# Recognition of a helical face of ribosomal protein uL29 by a nanobody

## The starting design and its site

The target was uL29 from the PVC group of bacteria, a protein of the large ribosomal subunit; the chain used may be one domain of it. The binder was a nanobody, a single antibody domain that reaches its target mainly through three loops, CDR1, CDR2 and CDR3. Residues in both chains are numbered sequentially along the sequences shown.

Target sequence: MLKASELKNQSTEELEGMYEDLCRDIFELTSELRVSRKLEKPHELKEKKKDRARILTVLRQKSDEGSTK

Starting binder sequence: EVQLVESGGGLVQPGGSLRLSCAASGFNIKYYPMAWFRQAPGKEREGVSGITILGGSTYYADSVKGRFTISSDNAKNTVYLQMNSLRPEDTAVYYCARGEDLGDPPGNLEGMDYWGKGTLVTVSS

Modelled complex:
């Protein structure tokens, strides 16, 4: 689980890379769930989705702040 | 304030091409899913094409695959739809929309929170 304070200290480029990695992980887990109808670690998918959402929120916030300054 | 302004519509003969533009303001298109929808007279609005956050993947309705290409220019904050090999059934008002959903290209109306006013495309001889 990622904390907002830790994310705010990272560069936009680092955050974008983390976002892309999570999208890949989520796609793989979702595909496994669709085919097998179960996951070995079902909370992992949920946690990755939460982390992805947190990263996106920070990216959007950084973009809005830069646009005004 | 979030705004989406479409342009590039017009009258074109079958087999022709048009490029639609969607100029966005009030947000950075890089961090939102963006999509094109269309609505023909007397029909429901339908998804045409979409592009995910960071441009990671694209979506096309089966009826337009191979003929339409979605793209974006983050520096201009603009989304494009290149329409080739146009057919009369492509006649519609085309709308640009912004999604809030994470990760996937938007294919359905309920995922869109802002819409442009639309641009008319007429394909007729």
């Amino acid at each position: 689980m990622l904390k907002a304070s830790e994310l705010k200290n990272q560069s936009t480029e680092e955050l974008e890379g983390m976002y892309e990695d999570l999208c890949r992980d989520i796609f793989e887990l979702t595909s496994e769930l669709r085919v097998s109808r179960k996951l070995e670690k079902p909370h992992e998918l949920k946690e990755k989705k939460k982390d992805r959402a947190r990263i996106l929120t920070v990216l959007r916030q950084k973009s809005d702040e830069g646009s005004t300054k | 304030e979030v705004q989406l302004v479409e342009s590039g519509g017009g009258l074109v003969q079958p087999g022709g091409s048009l490029r639609l533009s969607c100029a966005a303001s009030g947000f950075n298109i890089k961090y939102y899913p963006m999509a094109w929808f269309r609505q023909a007279p007397g029909k429901e609005r339908e998804g045409v094409s979409g592009i995910t956050i960071l441009g990671g993947s694209t979506y096309y309705a089966d009826s337009v695959k191979g003929r339409f290409t979605i793209s974006s220019d983050n520096a201009k904050n603009t989304v494009y739809l290149q329409m080739n090999s146009l057919r009369p059934e492509d006649t519609a008002v085309y709308y640009c929309a912004r999604g809030e959903d994470l990760g996937d290209p938007p294919g359905n109306l309920e995922g869109m929170d802002y819409w442009g006013k639309g641009t008319l495309v007429t394909v007729s001889s």

The structures and the effects on binding described here are all computed estimates, plausible but never tested by measurement.

In the starting model, the nanobody lay against helical parts of the target. CDR1 supplied most of the polar contacts. Binder N28 hydrogen-bonded to target S63, and binder K30 formed a salt bridge with target E16. Binder Y31 hydrogen-bonded to E16, packed against E16, L59 and S63, and made a hydrogen bond to R60 through its own backbone. Its neighbor Y32 lay against R60.

CDR2 contributed two greasy side chains: I53 against target Y19 and L56, and L54 against E16, Y19 and E20. In CDR3, binder E100 paired with the positive charge of R60, while L102 rested on R52 and L56. This site therefore mixes acidic, basic and hydrophobic surface. Each variant below was compared with the template, the best design up to that point.

## Y32->R

The first replacement exchanged an aromatic CDR1 side chain for a long, positively charged one. In the template, Y32 packed against target R60.

Engagement of the target by the Y32->R variant was predicted to wane, and the starting design remained the template. The model gave no dependable position for R32. A likely reason is that arginine gave up the aromatic surface facing R60 and brought a second positive charge towards it.

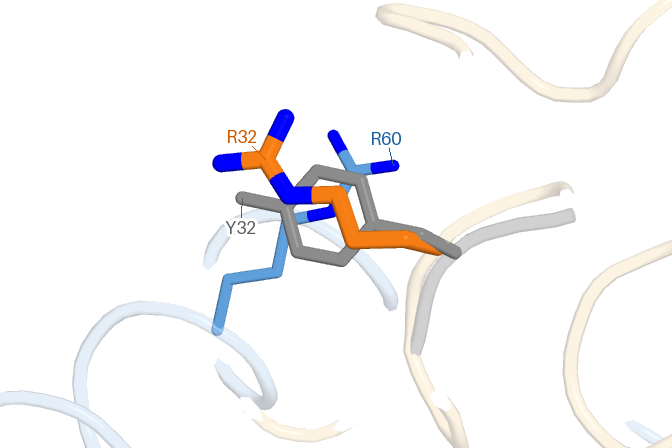
Close-up of Y32->R, with the old side chain in gray, the new one in orange and target residue R60 in blue. Here and below, any dashes link polar atoms that lie close in one sampled model; the discussion ignores those that don't recur across predictions.

## L54->F + G103->L

This variant joined a CDR2 replacement to one in CDR3. L54 packed on target E16, Y19 and E20, whereas G103 had no lasting contact with the target.

Modeling suggested that, upon L54->F + G103->L, the binder lost affinity for the target, so the template was kept. F54 still packed on E16 and Y19 but no longer on E20, and L103 touched the target no more than the glycine had. The larger, flatter phenylalanine may have fitted the leucine's place less well, though the pairing leaves the share of each replacement open.

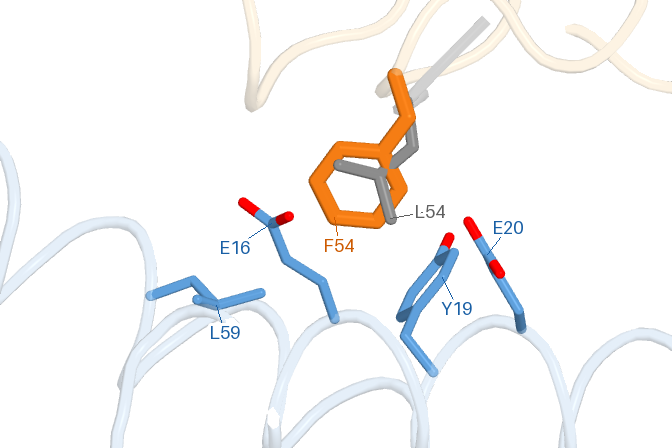
Close-up of L54->F, with target residues E16, Y19, E20 and L59.

## Y31->F + L54->F

Here two loops changed together. Y31 supplied the hydrogen bond to target E16, packing on E16, L59 and S63, and a backbone hydrogen bond to R60; L54 packed on E16, Y19 and E20.

With the template as the baseline, Y31->F + L54->F was predicted to lower affinity for the target by a large margin, and it was set aside. Neither new side chain could be placed reliably. Phenylalanine keeps tyrosine's ring but lacks its hydroxyl, so loss of the polar contact with E16 probably contributed. The double change does not show how much came from position 31 alone.

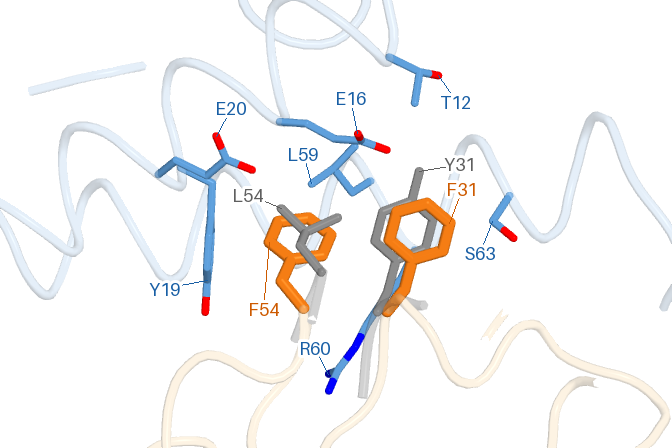
Close-up of Y31->F and L54->F, with target residues T12, E16, Y19, E20, L59, R60 and S63.

## L54->I

This replacement kept position 54 aliphatic and changed only the branching of the side chain. The leucine it replaced packed on target E16, Y19 and E20.

If L54->I were engineered into this binder, the target was predicted to find it an essentially unchanged partner. The template nevertheless stayed as it was. I54 retained packing on Y19 only, and neighboring I53 lost its contacts with Y19 and L56. The similar size and hydrophobicity of the two side chains may explain the tolerance, but the lost contacts alone would have suggested a poorer result.

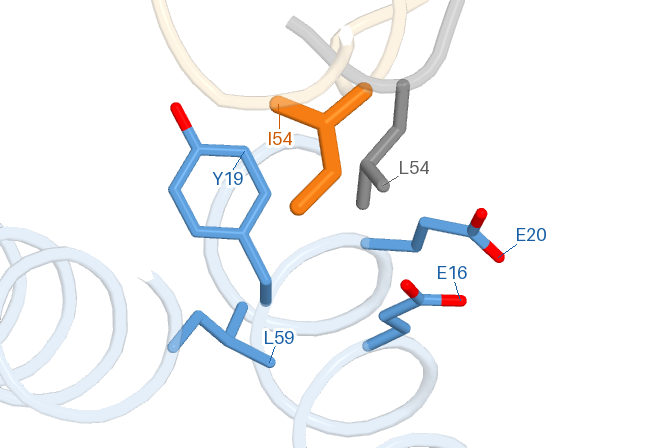
Close-up of L54->I, with target residues E16, Y19, E20 and L59.

## Y31->D + L102->N

A CDR1 tyrosine gave way to an acid and a CDR3 leucine to a polar amide. Y31 had hydrogen-bonded to and packed on target E16, with further contacts to L59, S63 and R60, and L102 had packed on R52 and L56.

Should Y31->D + L102->N be made, recognition of the target was predicted to deteriorate severely. The template was retained. Neither replacement settled into a trustworthy position. Aspartate would place negative charge near E16 and remove the aromatic ring, while asparagine is a poor substitute for leucine beside a hydrophobic residue. Either change, or both, could account for the loss.

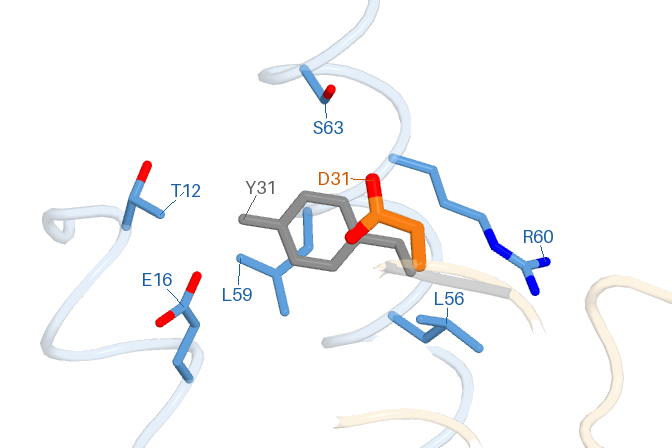
Close-up of Y31->D, the variant laid onto the earlier design's pose, with target residues T12, E16, L56, L59, R60 and S63.

## L54->N + L102->W

This variant put a polar side chain in CDR2 and a large aromatic one in CDR3. In the template, L54 packed on target E16, Y19 and E20, and L102 on R52 and L56.

Following L54->N + L102->W, this binder was predicted to bind the target far less tightly, and the template did not change. The model was unsure where either new side chain would sit. Asparagine lacks leucine's hydrophobic surface, and tryptophan is much bulkier than the leucine at 102. Both are plausible causes, and the pair cannot separate them.

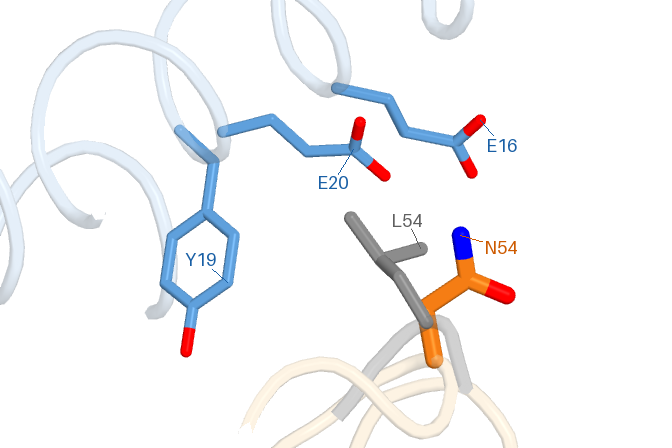
Close-up of L54->N, with target residues E16, Y19 and E20.

## N28->T

Position 28 in CDR1 exchanged one small polar side chain for another. N28 hydrogen-bonded to target S63.

Engagement of the target by the N28->T variant was predicted to persist unchanged, and the existing template was kept. T28 also hydrogen-bonded to S63. Threonine's hydroxyl evidently offered enough polarity, in the model, to stand in for the asparagine amide.

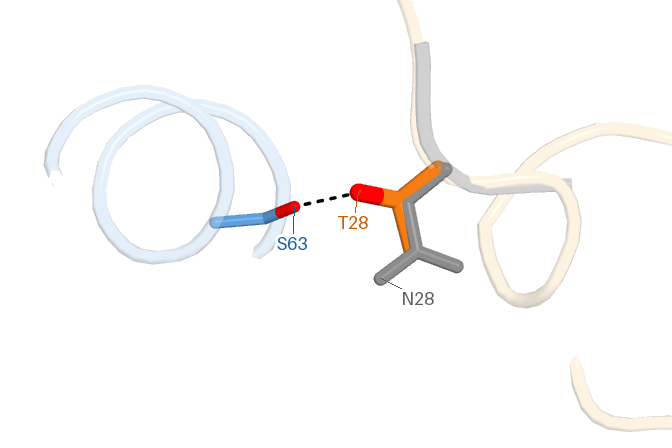
Close-up of N28->T, with target residue S63.

## Y31->W

This variant tested position 31 by itself, replacing tyrosine with a larger aromatic residue. Y31 had combined a hydrogen bond to target E16 with packing on E16, L59 and S63, and its backbone had bonded to R60.

Modeling suggested that, upon Y31->W, the binder lost much of its affinity for the target, and the replacement was not carried forward. W31 had no well-defined place in the model. Aromatic character alone thus seemed insufficient; tryptophan's greater bulk and its lack of tyrosine's hydroxyl are the likeliest faults.

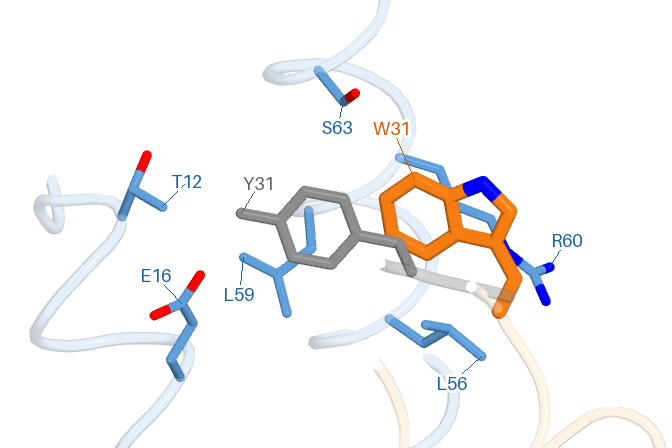
Close-up of Y31->W, with target residues T12, E16, L56, L59, R60 and S63.

## Y31->K

The same tyrosine, with its contacts to target E16, L59, S63 and R60, was next replaced by a flexible, positively charged side chain.

With the template as the baseline, Y31->K was predicted to lower affinity for the target greatly, leaving the template in place. K31 could not be positioned with any certainty. Its charge is opposite to that of E16, yet this did not rescue binding in the prediction, perhaps because lysine has no ring to replace tyrosine's packing surface.

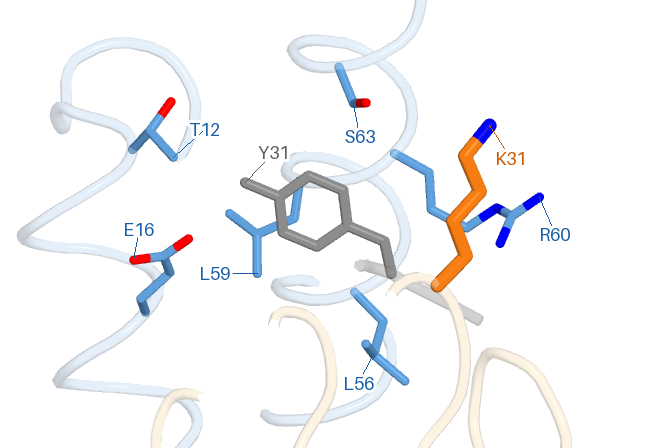
Close-up of Y31->K, with target residues T12, E16, L56, L59, R60 and S63.

## Y32->E

At position 32 the aromatic ring, which packed on target R60, was exchanged for an acidic side chain.

If Y32->E were engineered into this binder, the target was predicted to find it a much looser partner. The template was unchanged. E32 had no reliable placement, and no salt bridge to R60 could be assigned. Opposite charge was apparently no substitute for the tyrosine's aromatic surface.

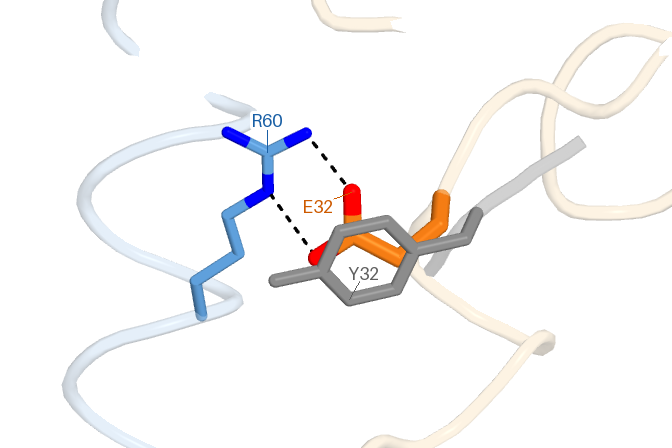
Close-up of Y32->E, with target residue R60.

## G107->D

This replacement added an acidic side chain to CDR3 at a glycine that made no steady contact with the target.

Should G107->D be made, recognition of the target was predicted to continue unaltered, and the template was kept. D107 made no lasting contact either, which agrees with the neutral result.

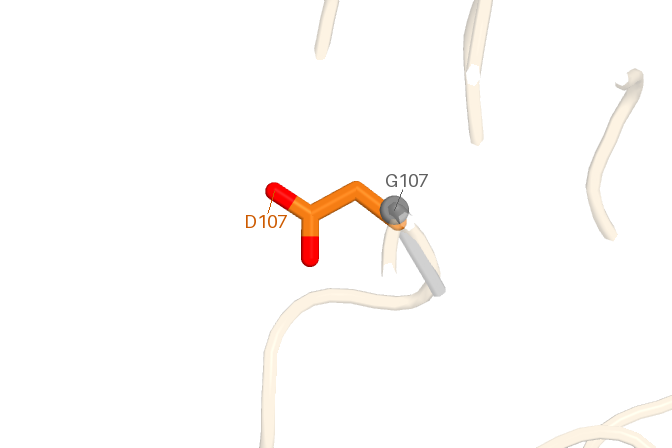
Close-up of G107->D, with no target residue near enough to be drawn.

## Y32->S

Here the tyrosine that packed on target R60 was cut back to a small polar side chain.

Following Y32->S, this binder was predicted to bind the target less tightly, and the template stood. S32 was not placed with confidence. Serine retains a hydroxyl but has no ring, so the loss again points to the aromatic surface as the useful feature of Y32.

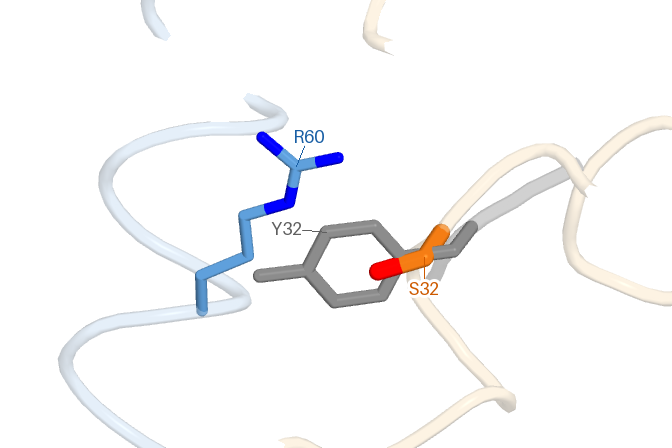
Close-up of Y32->S, with target residue R60.

## L54->K + L102->W

Lysine at CDR2 position 54 was combined with tryptophan at CDR3 position 102. The original leucines packed on target E16, Y19 and E20, and on R52 and L56, respectively.

Engagement of the target by the L54->K + L102->W variant was predicted to wane sharply; the template was retained. Neither side chain found a dependable position. Although lysine could in principle suit the acidic E16 and E20, no such benefit appeared. Loss of leucine's compact greasy surface at 54 and added bulk at 102 are both possible reasons.

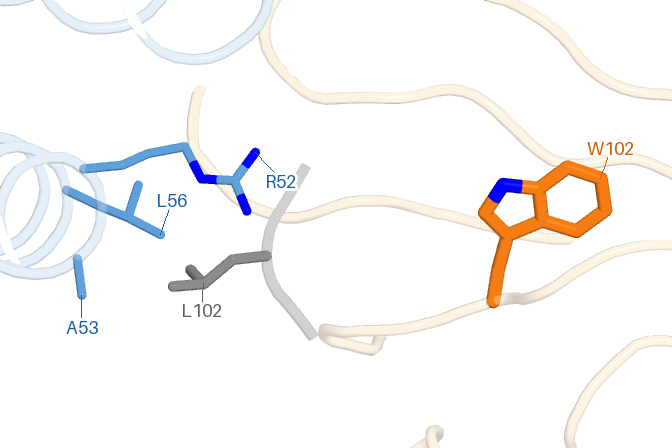
Close-up of L102->W, the variant laid onto the earlier design's pose, with target residues R52, A53 and L56.

## K30->S + L102->Y

This variant removed a positive charge from CDR1 and placed an aromatic residue in CDR3. K30 had formed a salt bridge with target E16, and L102 had packed on R52 and L56.

Modeling suggested that, upon K30->S + L102->Y, the binder retained its affinity for the target, without gaining enough to displace the template. Neither S30 nor Y102 kept a steady contact. The lost contacts do not explain why the prediction held, and compensation between the two replacements cannot be excluded.

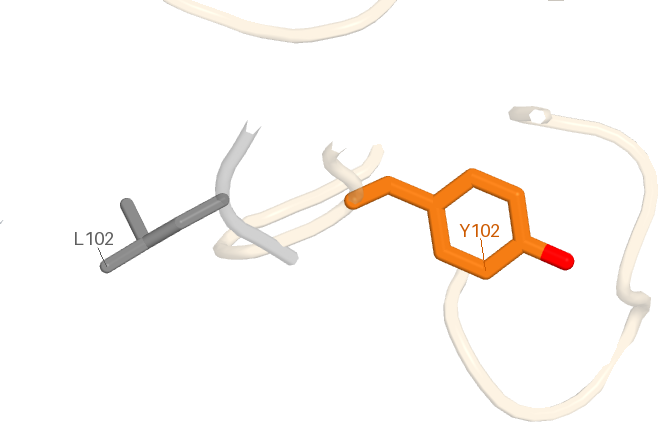
Close-up of L102->Y, the old binder laid onto the new pose, with no target residue near enough to be drawn.

## T52->G + N108->F

Two residues without steady target contacts were changed together: T52 in CDR2 became glycine, and N108 in CDR3 became phenylalanine.

With the template as the baseline, T52->G + N108->F was predicted to raise affinity for the target. Both replacements were carried forward in a new template. Neither G52 nor F108 touched the target steadily, so the contacts do not explain the gain. An indirect effect on the loops is possible, but the two contributions were not separated.

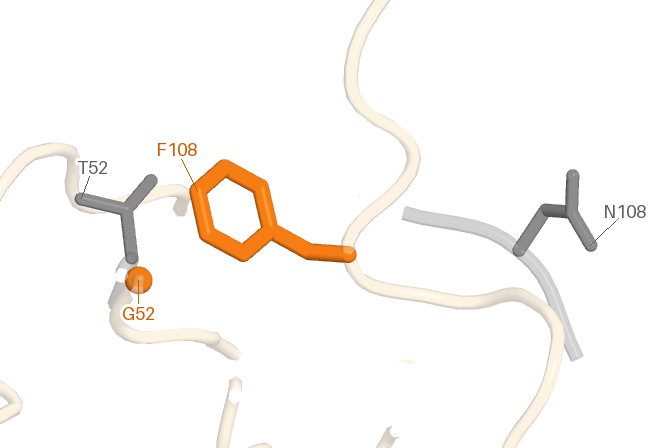
Close-up of T52->G and N108->F, with no target residue near enough to be drawn.

## Y31->W in the new template

The tryptophan replacement was repeated with G52 and F108 present. Y31 still hydrogen-bonded to target E16, packed on E16, L59 and S63, and reached R60 through its backbone.

If Y31->W were engineered into this binder, the target was predicted to find it a far looser partner, and the template was kept. W31 again lacked a reliable position. The altered background had not relieved the apparent need for a tyrosine-sized ring with a hydroxyl.

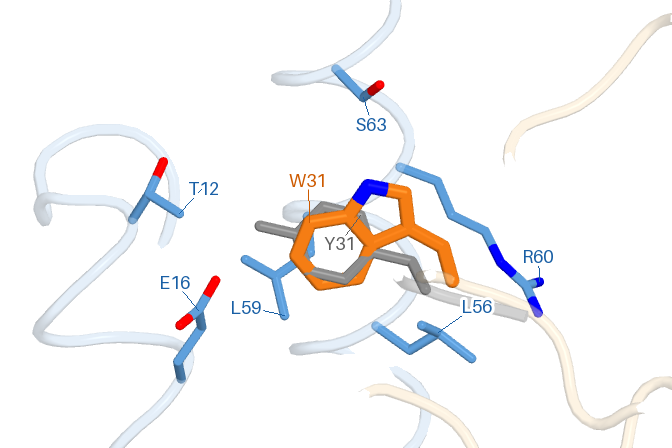
Close-up of Y31->W in the new template, with target residues T12, E16, L56, L59, R60 and S63.

## L54->Y

Position 54, where leucine packed on target E16, Y19 and E20, received a larger aromatic residue with a hydroxyl.

Should L54->Y be made, recognition of the target was predicted to deteriorate severely, so L54 stayed in the template. The model did not settle on a position for Y54. Tyrosine's size and rigid ring probably suited this place less well than a compact aliphatic chain.

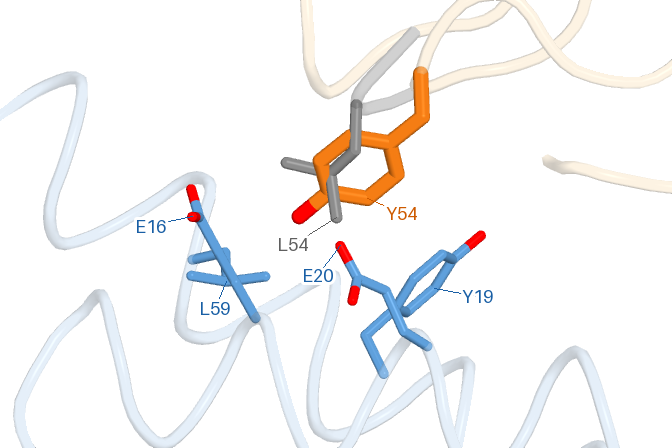
Close-up of L54->Y, with target residues E16, Y19, E20 and L59.

## G107->N

Glycine 107 in CDR3, still without steady target contact, was replaced by asparagine, a neutral polar residue, alongside G52 and F108.

Following G107->N, this binder was predicted to bind the target more tightly, and N107 joined the template. N107 made no steady contact itself, so the improvement has no direct explanation at the interface. Any influence on the shape of CDR3 remains conjecture.

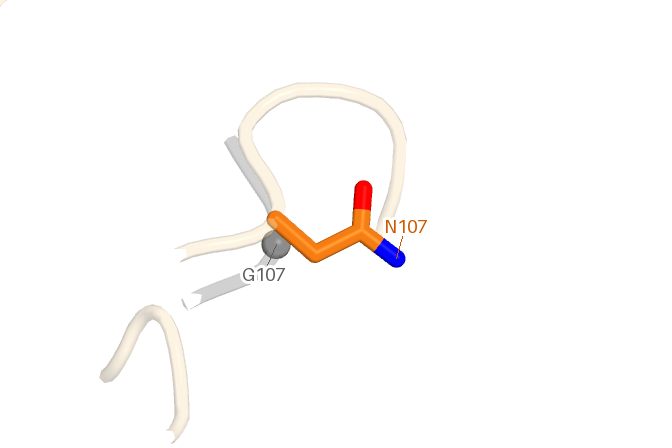
Close-up of G107->N, with no target residue near enough to be drawn.

## Y31->F + Y32->D

Both CDR1 tyrosines changed in this variant. Y31 supplied the contacts to target E16, L59, S63 and R60 described above, and Y32 packed on R60.

Engagement of the target by the Y31->F + Y32->D variant was predicted to wane sharply, and the template was left intact. Neither new side chain was placed reliably. The missing hydroxyl at 31 and missing ring at 32 could each have contributed, but their effects remain combined.

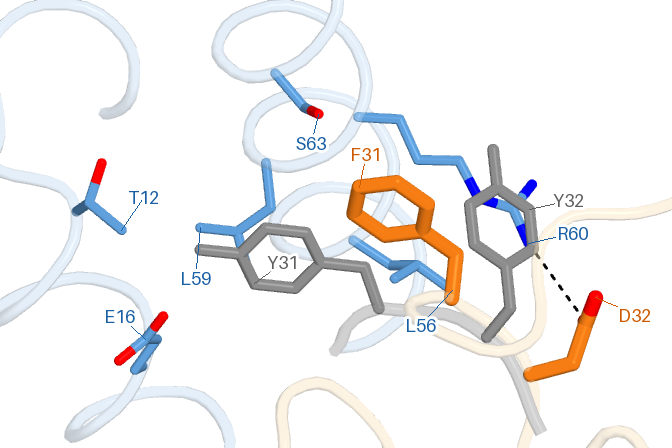
Close-up of Y31->F and Y32->D, with target residues T12, E16, L56, L59, R60 and S63.

## The final design and what the target favors

The best design overall carried T52->G, N108->F and G107->N, and was predicted to bind far more tightly than the starting design.

Final binder sequence: EVQLVESGGGLVQPGGSLRLSCAASGFNIKYYPMAWFRQAPGKEREGVSGIGILGGSTYYADSVKGRFTISSDNAKNTVYLQMNSLRPEDTAVYYCARGEDLGDPPNFLEGMDYWGKGTLVTVSS

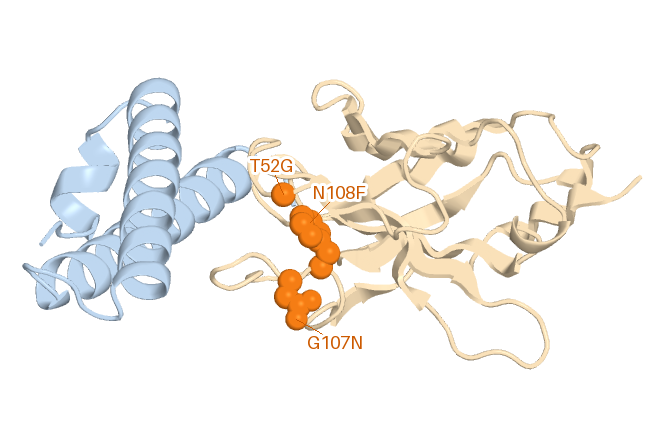
The whole final complex, with the target in pale blue, the binder in pale orange and the side chains that differ from the start as orange spheres.

Its modeled interface, held with moderate confidence, preserved the CDR1 and CDR2 contacts of the start. In CDR3, E100 kept its salt bridge to target R60 and added a backbone hydrogen bond to it. D104 formed a salt bridge with R52 and packed on I26 and K49, while L102 no longer had a listed contact. These shifts cannot be assigned to any one replacement.

The predictions favor tyrosine at binder position 31, where an aromatic ring and a hydroxyl meet target E16, L59 and S63. Tryptophan and lysine each failed there alone; phenylalanine and aspartate failed only in combinations. Position 32 favors an aromatic side chain against R60, since arginine, glutamate and serine were all predicted to be worse. At position 54, a compact aliphatic residue is preferred: isoleucine was tolerated and tyrosine was not, while the evidence against phenylalanine, asparagine and lysine came from pairs.

A small polar residue suits position 28, facing S63. Acidic residues at 100 and 104 match the positive charges of R60 and R52, although neither position was tested by replacement. I53 was likewise never varied. The salt bridge from K30 looked dispensable when L102->Y accompanied its loss, and tryptophan at 102 is best treated with caution because it was tried only beside disruptive changes at 54.

Finally, the predicted gains came from residues that did not touch the target steadily. The predictions therefore favor preserving the central tyrosines and leucine while exploring the surrounding loop positions, with the reasons for those gains left open.